Biochemist: The target is a bacterial protein-tyrosine-phosphatase: MTRVLFLCTGNYFRSRFSEALFQHLISEDQADDSLEVASAGLKVTVDSGNVGPMAAEAITAVRERNIVIDPDLLAMPRQVEDADLRAADVVVAVDAAAHRPMVRERYPAWEDRIRFWAVKDLGEEEGGDPISQLDANVRELFEELNSAVPR

The starting minibinder is: MTIKEAAEKVIEALRAARARGEPPDKDEVHRLAGELKVKAVDDPEALEMIKRLFLFLKGNGFDEALDVLQEIARRQ

Folding the sequences together gives this model.
């Protein structure tokens, strides 16, 4: 069993979409016995302005892809803990610029063990679409990890 | 499941807790309200009401939450 953990800041948009898509790929390929996925946030605060379990933009993106939303995706945003990091075989933080400092401060032993992407949040990105970037990166990761298992 | 049916499930959970004299199970209520949000994602007026719903739930304003939920259901 290979366990994947997606991290963003608030566990509301980017890591939720990544988890939803990765779980969908697991189910499509019938890889449930080989791969698991979860998500959490590096800085989940009560004053974030986030409302409910998952951003409407992420919900729209998963629906546009005909992805069924698992009830676990409707849990409220959750702060990552040491136990989550230790249980995961692959940890991805979606934005190195924002997330590497957060990891360095709170989980310094993990800074060199976490994979970092470069996907900005809504409203932060010039000329790009976070959903399209996550889609490509998640699919690439899935192919990498799924191909590591004998046919 | 429709927006109306999803709103009614949240209403039922809140009313059941009140009938038992207990605080609502917030994890259950949030999941049910999340299902409502998923159904309403293409309805801007419903999404606005759902934002108020989550704020009331955060503040334990369960009477206000019930009022908003009933309005969501009636508009369907």

Structural biologist: All structures and outcomes here are computational predictions about the interface, not measurements.

Biochemist: What does p.Gly34Ala/p.Lys37Asp do to the binder?

Structural biologist: It is computed to be strongly unfavorable, with no reliable pose. Both positions lie in helix 2, where Gly34 grazes target Pro53 and Leu74, and Lys37 hydrogen-bonds to target Tyr12 and the backbone of Val51 and Met54. Either the added methyl or the reversed charge could be responsible.

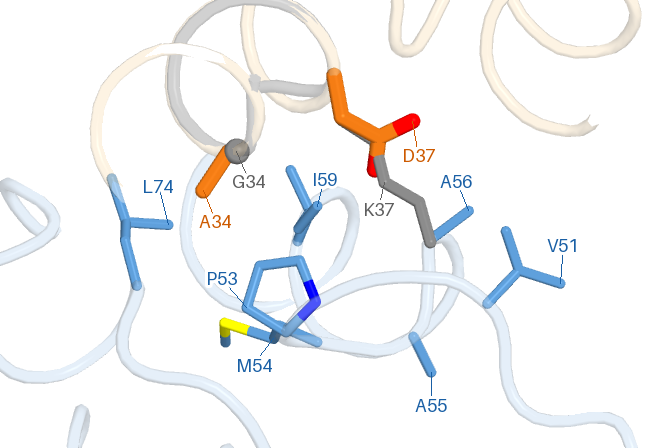
Changes p.Gly34Ala/p.Lys37Asp on the starting pose, old side chains gray and new orange, with target Pro53, Met54 and Leu74 in blue. These views use one predicted model apiece and draw its polar contacts as dashes; the text follows the consensus of the predictions, so the two can differ.

Biochemist: And p.Lys37Met?

Structural biologist: That comes out neutral, so the baseline stays. Methionine gives up the hydrogen bonds but still rests against target Ile59, suggesting that a long nonpolar chain serves about as well here.

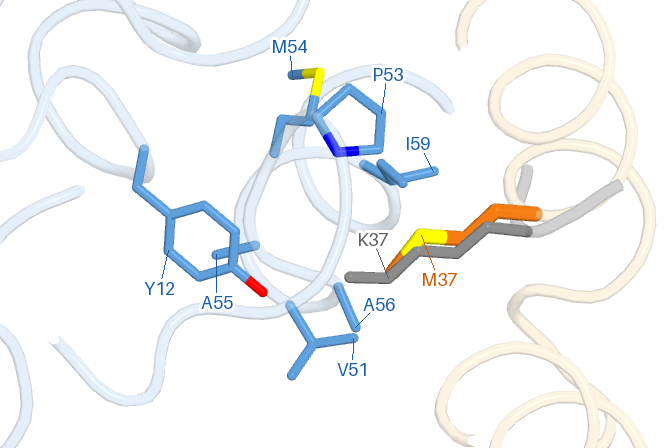
Change p.Lys37Met beside target Tyr12, Val51, Met54 and Ile59.

Biochemist: What about p.Met1Pro/p.His30Gln/p.Lys58Asp?

Structural biologist: This candidate is computed to be favorable and becomes the baseline. The binder's N-terminal residue stays off the target, Gln30 in helix 2 meets target Met76 as histidine did, and position 58 in helix 3 loses its hydrogen bond to the target's Val46 backbone. These contacts don't explain the gain.

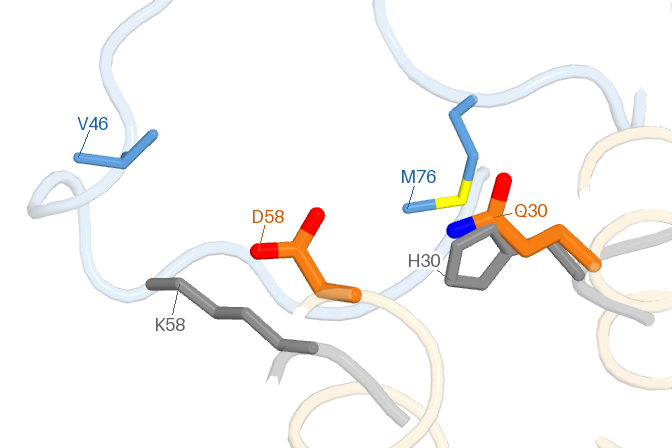
Changes p.His30Gln/p.Lys58Asp with target Val46 and Met76.

Biochemist: How does p.Lys37Gly/p.Val38Ala fare?

Structural biologist: The pair is computed to be highly unfavorable, leaving the binder's placement uncertain. In the baseline, Val38 of helix 2 nestles against target Ile59, Ile69 and Leu74. Trimming it and its neighbor together probably leaves that hydrophobic patch poorly covered.

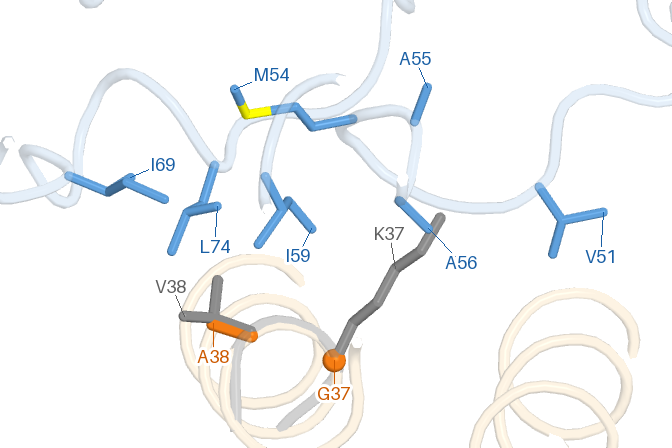
Changes p.Lys37Gly/p.Val38Ala on the baseline pose, near target Met54, Ile59 and Ile69.

Biochemist: And p.Gln30Glu/p.Asp42Leu/p.Phe54Val?

Structural biologist: Strongly unfavorable in the computation, with no dependable complex. The changes put a charge beside target Met76, remove the salt bridge from the binder's loop to target Arg63, and take away the helix 3 ring covering target Val51, Gly52, Pro53 and Met76. Their effects can't be separated.

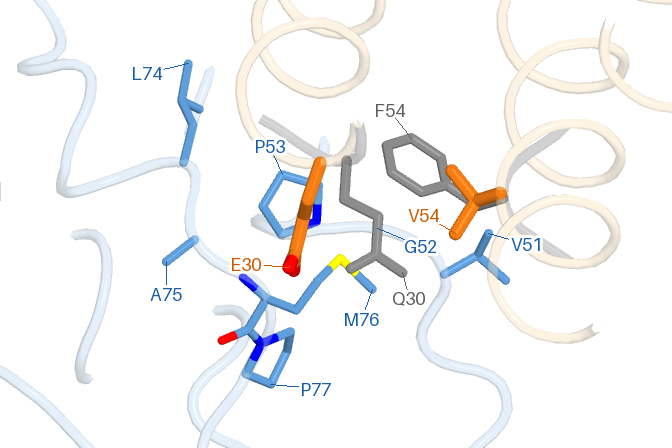
Changes p.Gln30Glu/p.Phe54Val on the baseline pose, near target Val51, Pro53 and Met76.

Biochemist: What happens with p.Gly59Pro?

Structural biologist: It is computed to be very unfavorable. Neither residue keeps contact with the target, but proline lacks the amide hydrogen a helix needs, so it may distort helix 3.

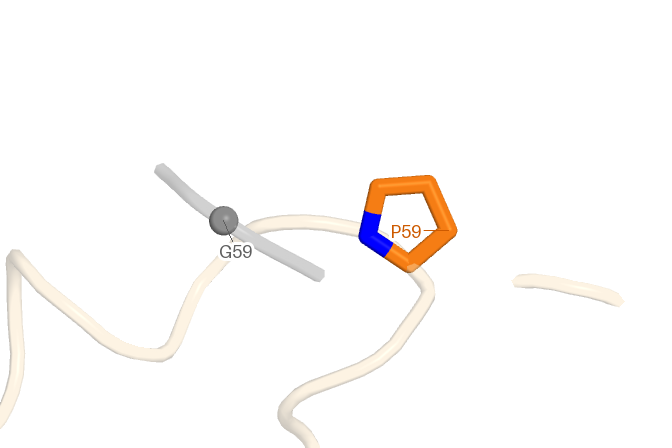
Change p.Gly59Pro, with the baseline binder superimposed on the new pose.

Biochemist: How about p.Gln30Val/p.Val41Leu/p.Asp42Lys?

Structural biologist: The computed effect is severely unfavorable, and no trustworthy pose emerges. Baseline Gln30 touches target Met76, while loop residue Val41 fits against target Ala56, Ile59 and Arg63. New shapes may spoil those fits, and binder Lys42 may repel that arginine.

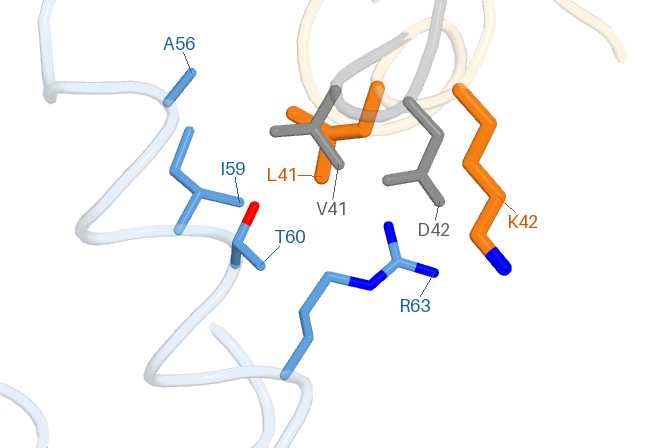
Changes p.Val41Leu/p.Asp42Lys beside target Ala56, Ile59 and Arg63.

Biochemist: What does p.Lys37Leu/p.Phe54Tyr give?

Structural biologist: It is computed to be neutral and isn't kept. Leu37 trades hydrogen bonds for nonpolar contact with target Pro53 while retaining Ile59. Binder Tyr54 still covers target Gly52, Pro53 and Met76, plausibly because it preserves the six-membered aromatic ring.

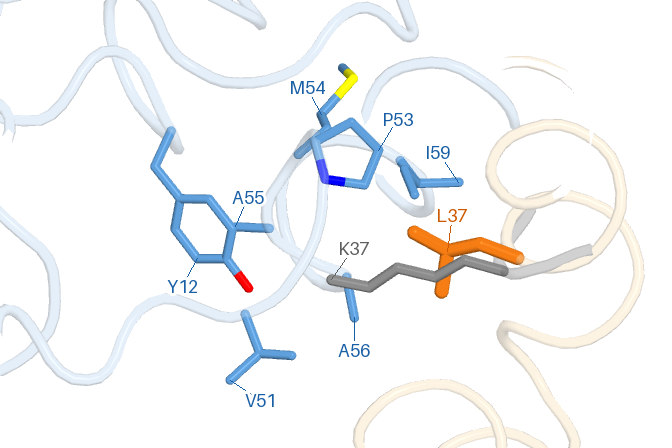
Change p.Lys37Leu with target Tyr12, Pro53 and Ile59.

Biochemist: And p.Gly34Lys?

Structural biologist: This change alone is computed to be strongly unfavorable, without a credible pose. Glycine probably lets helix 2 approach target Pro53 and Leu74 closely, leaving little room for a side chain. The earlier Ala34 candidate fits that reading.

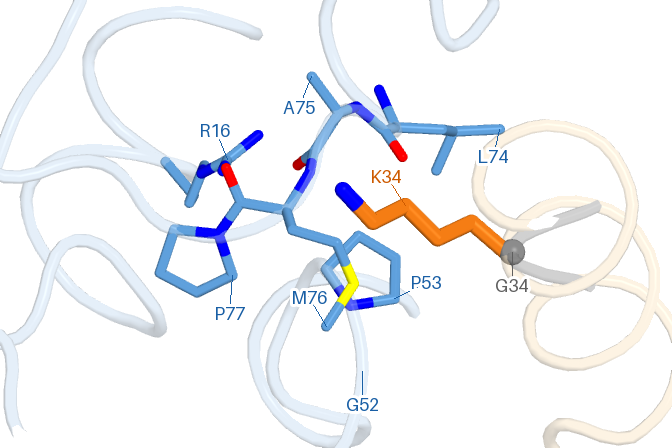
Change p.Gly34Lys on the baseline pose, near target Pro53, Leu74 and Met76.

Biochemist: What of p.Arg31Lys/p.Leu47Val/p.Phe54Ala?

Structural biologist: Together they are computed to be highly unfavorable, and the docking is unresolved. In the baseline, Arg31 of helix 2 skims target Pro71, Leu74 and Ala75, and Leu47 of helix 3 brushes target Ala56. Losing the binder's Phe54 ring is a plausible cause, though it isn't isolated.

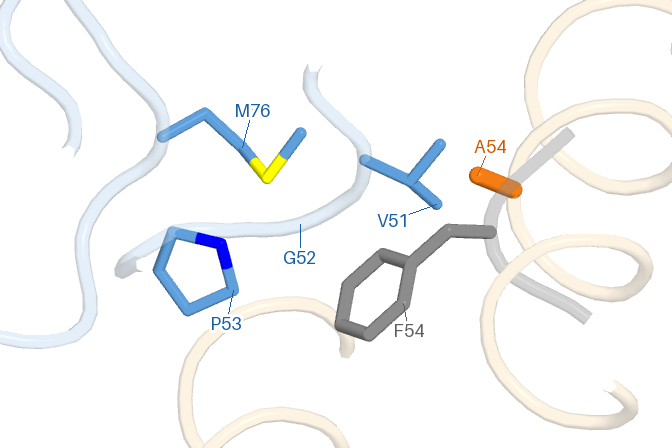
Change p.Phe54Ala on the baseline pose, near target Val51, Gly52, Pro53 and Met76.

Biochemist: How does p.Glu35Met/p.Lys37Met do?

Structural biologist: It is computed to be favorable, and both changes carry forward. In helix 2, Glu35 reached only target Leu74, whereas Met35 also lies against Asp70 and Pro71. Binder Met37 makes only glancing contacts, while binder Arg31 now leans on target Pro71 and hydrogen-bonds to the Asp72 backbone. Since p.Lys37Met alone was neutral earlier, Met35 probably drives the gain, replacing an acid near the target's aspartates with a flexible hydrophobic chain.

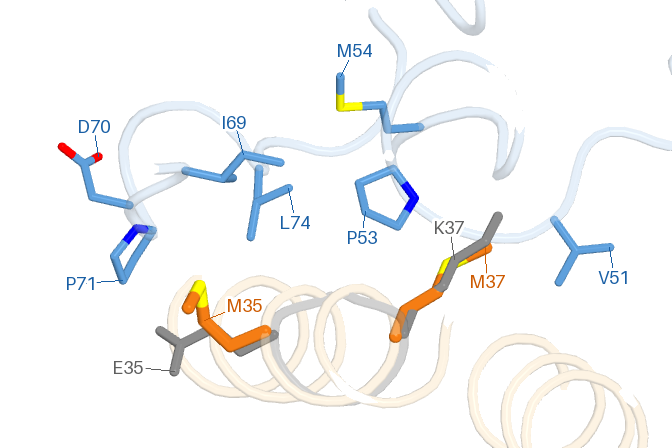
Changes p.Glu35Met/p.Lys37Met with target Pro53, Asp70, Pro71 and Leu74.

Biochemist: And p.Phe54His?

Structural biologist: That is computed to be very unfavorable. Histidine meets target Val51, Gly52 and Pro53 but loses Met76, and binder Arg31 loses its hydrogen bonds to the target backbone. A smaller, more polar ring seems a poor match for this nonpolar surface.

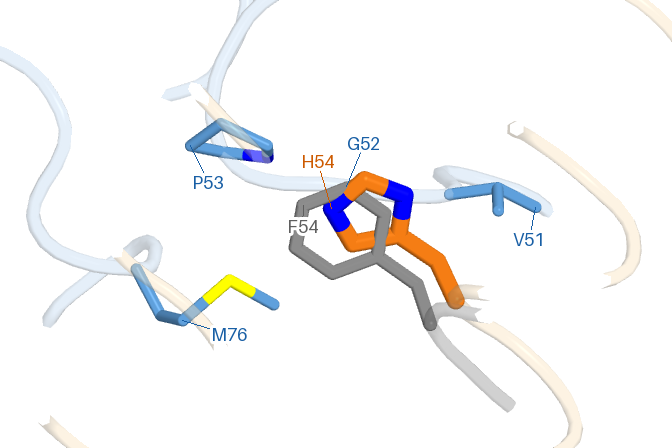
Change p.Phe54His beside target Val51, Gly52, Pro53 and Met76.

Biochemist: What follows from p.Arg31Leu/p.Leu55Ser?

Structural biologist: A strongly unfavorable computed result. Arg31 hydrogen-bonds to the backbone of target Pro71 and Asp72, which leucine's side chain cannot do, and Leu31 holds no lasting contact. Binder Met35 also leaves target Asp70 and Leu74. In helix 3, Ser55 loses leucine's light touch on target Val51 and might weaken the fold, so either change could matter.

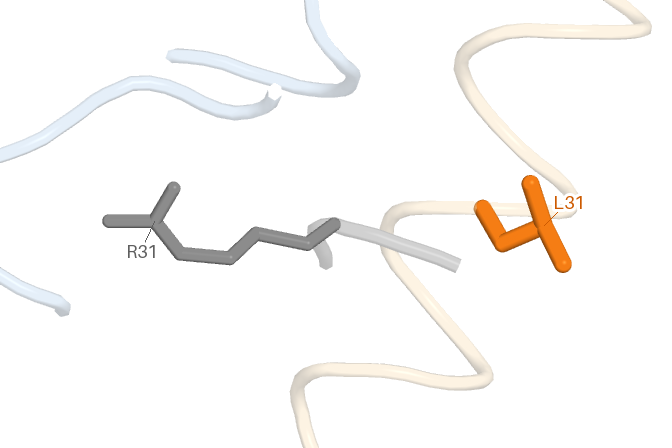
Change p.Arg31Leu, with the baseline binder superimposed on the new pose.

Biochemist: What about p.Leu14Ile/p.Asp58Glu?

Structural biologist: The prediction is essentially unchanged, so the baseline stands. These conservative swaps, in helices 1 and 3, have no persistent target contact before or after.

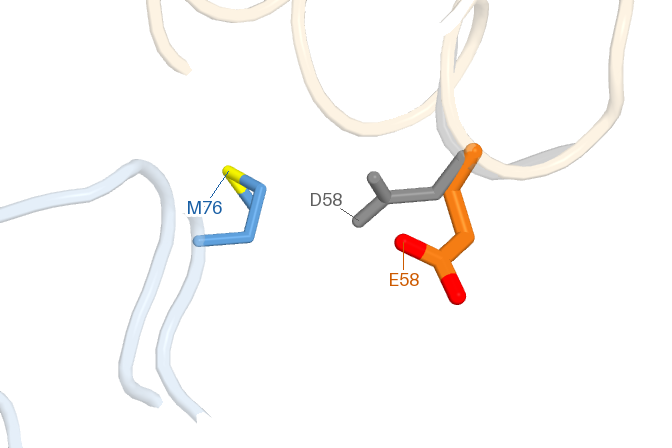
Change p.Asp58Glu with target Met76.

Biochemist: And p.Asp58Glu by itself?

Structural biologist: It too is computed to be neutral. The longer acid just reaches target Met76, apparently too lightly to matter.

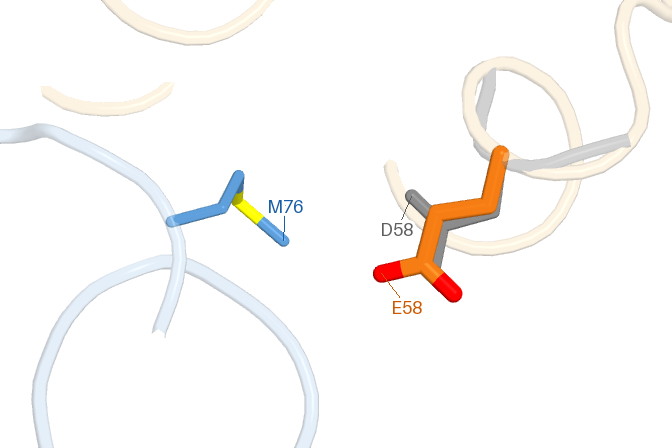
The single change p.Asp58Glu near target Met76.

Biochemist: How does p.Val38Ile compare?

Structural biologist: It is computed to be unfavorable. Isoleucine contacts the same target residues, Ile59, Ile69 and Leu74, but binder Met35 loses target Asp70. The extra carbon may crowd a site that valine already fills.

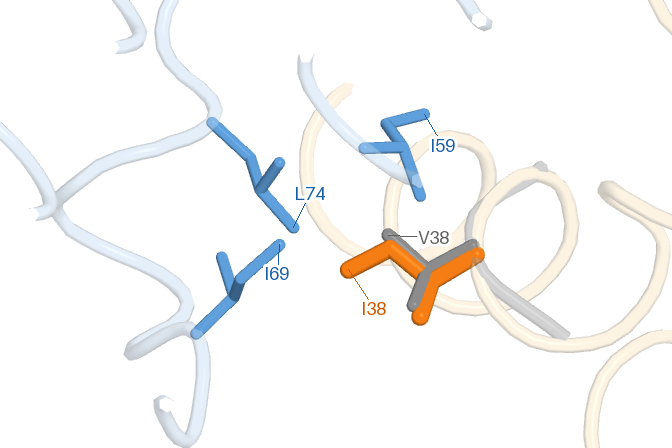
Change p.Val38Ile among target Ile59, Ile69 and Leu74.

Biochemist: And p.Arg31Phe/p.Val41Ala/p.Phe54Ile?

Structural biologist: This candidate is computed to be severely unfavorable and has no convincing pose. It removes the binder's hydrogen-bonding arginine, shrinks the loop side chain facing target Ala56 and Ile59, and replaces the flat ring over target Pro53 with a branched chain. Any of these could contribute.

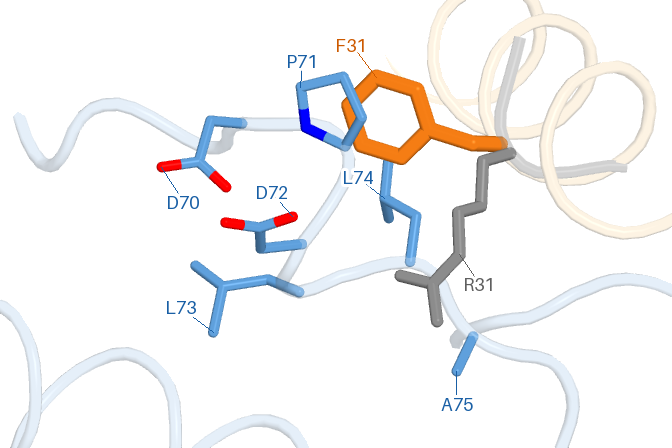
Change p.Arg31Phe on the baseline pose, near target Pro71, Asp72 and Ala75.

Biochemist: What does p.Lys39Ala do?

Structural biologist: It is computed to be favorable and joins the baseline. Lys39 in helix 2 had no stable target contact, while alanine just grazes target Arg63. Removing a positive charge near that arginine may help, as may alanine's preference for helices. Binder Asp42 loses its salt bridge to the same arginine, so that pairing appears dispensable.

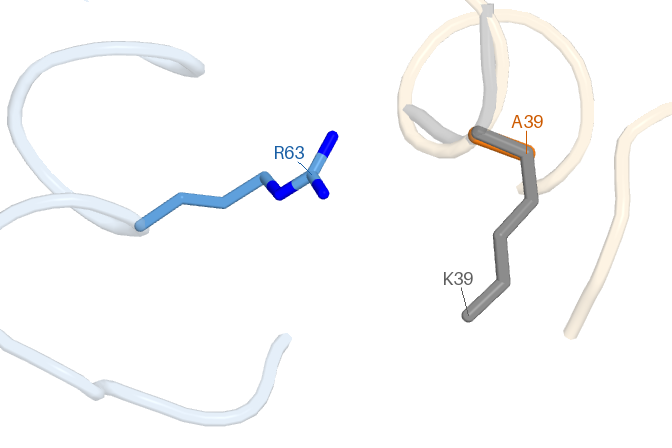
Change p.Lys39Ala beside target Arg63.

Biochemist: And p.Met35Tyr/p.Leu55Val?

Structural biologist: The pair is computed to be unfavorable. Met35 spans target Ile69, Asp70, Pro71 and Leu74, but tyrosine keeps only Leu74. Binder Arg31 loses its hydrogen bond to target Asp72, and binder Val38 slips off target Leu74. A rigid ring may follow this surface less well, although binder Val55, now brushing target Val51, could share the blame.

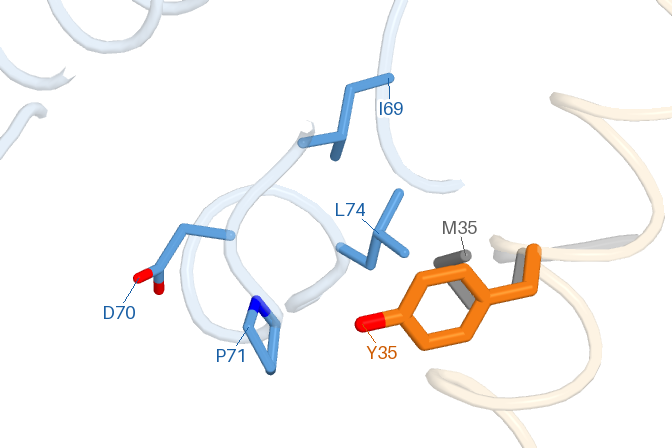
Change p.Met35Tyr with target Ile69, Asp70, Pro71 and Leu74.

Biochemist: Which design comes out best overall?

Structural biologist: The one carrying p.Met1Pro/p.His30Gln/p.Glu35Met/p.Lys37Met/p.Lys39Ala/p.Lys58Asp, which is computed to be far more favorable than the start and has a confidently predicted interface.

Its sequence is: PTIKEAAEKVIEALRAARARGEPPDKDEVQRLAGMLMVAAVDDPEALEMIKRLFLFLDGNGFDEALDVLQEIARRQ

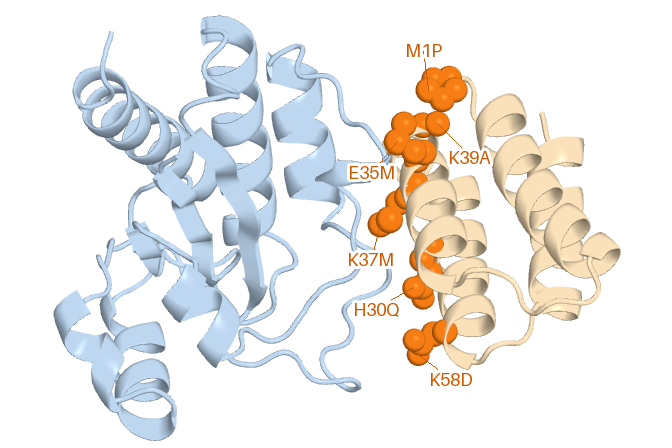
The whole final complex, with the target pale blue, the binder pale orange and side chains that differ from the start as orange spheres.

Biochemist: So what does this target want from a binder?

Structural biologist: The predictions favor a closely fitted, mostly hydrophobic face. On binder helix 2, that means flexible Met35 across target Ile69 to Pro71 and Leu74, compact Val38 against target Ile59, Ile69 and Leu74, and glycine at 34. Binder Val41 extends the patch to target Ala56 and Arg63. Position 54 suits phenylalanine, or perhaps tyrosine, over target Gly52, Pro53 and Met76.

Among the binder's polar residues, Arg31 hydrogen-bonds to the backbone of target Pro71 and Asp72, though it is never changed alone, and Gln30 rests on target Met76. Binder position 37 tolerates lysine, methionine and apparently leucine, while 39 does better with alanine than lysine.

The predictions argue against bulk at 34, enlarging Val38, histidine at 54 and proline at 59. With less certainty, because those changes come in combinations, they also disfavor nonaromatic residues at 54, tyrosine at 35 and giving up Arg31.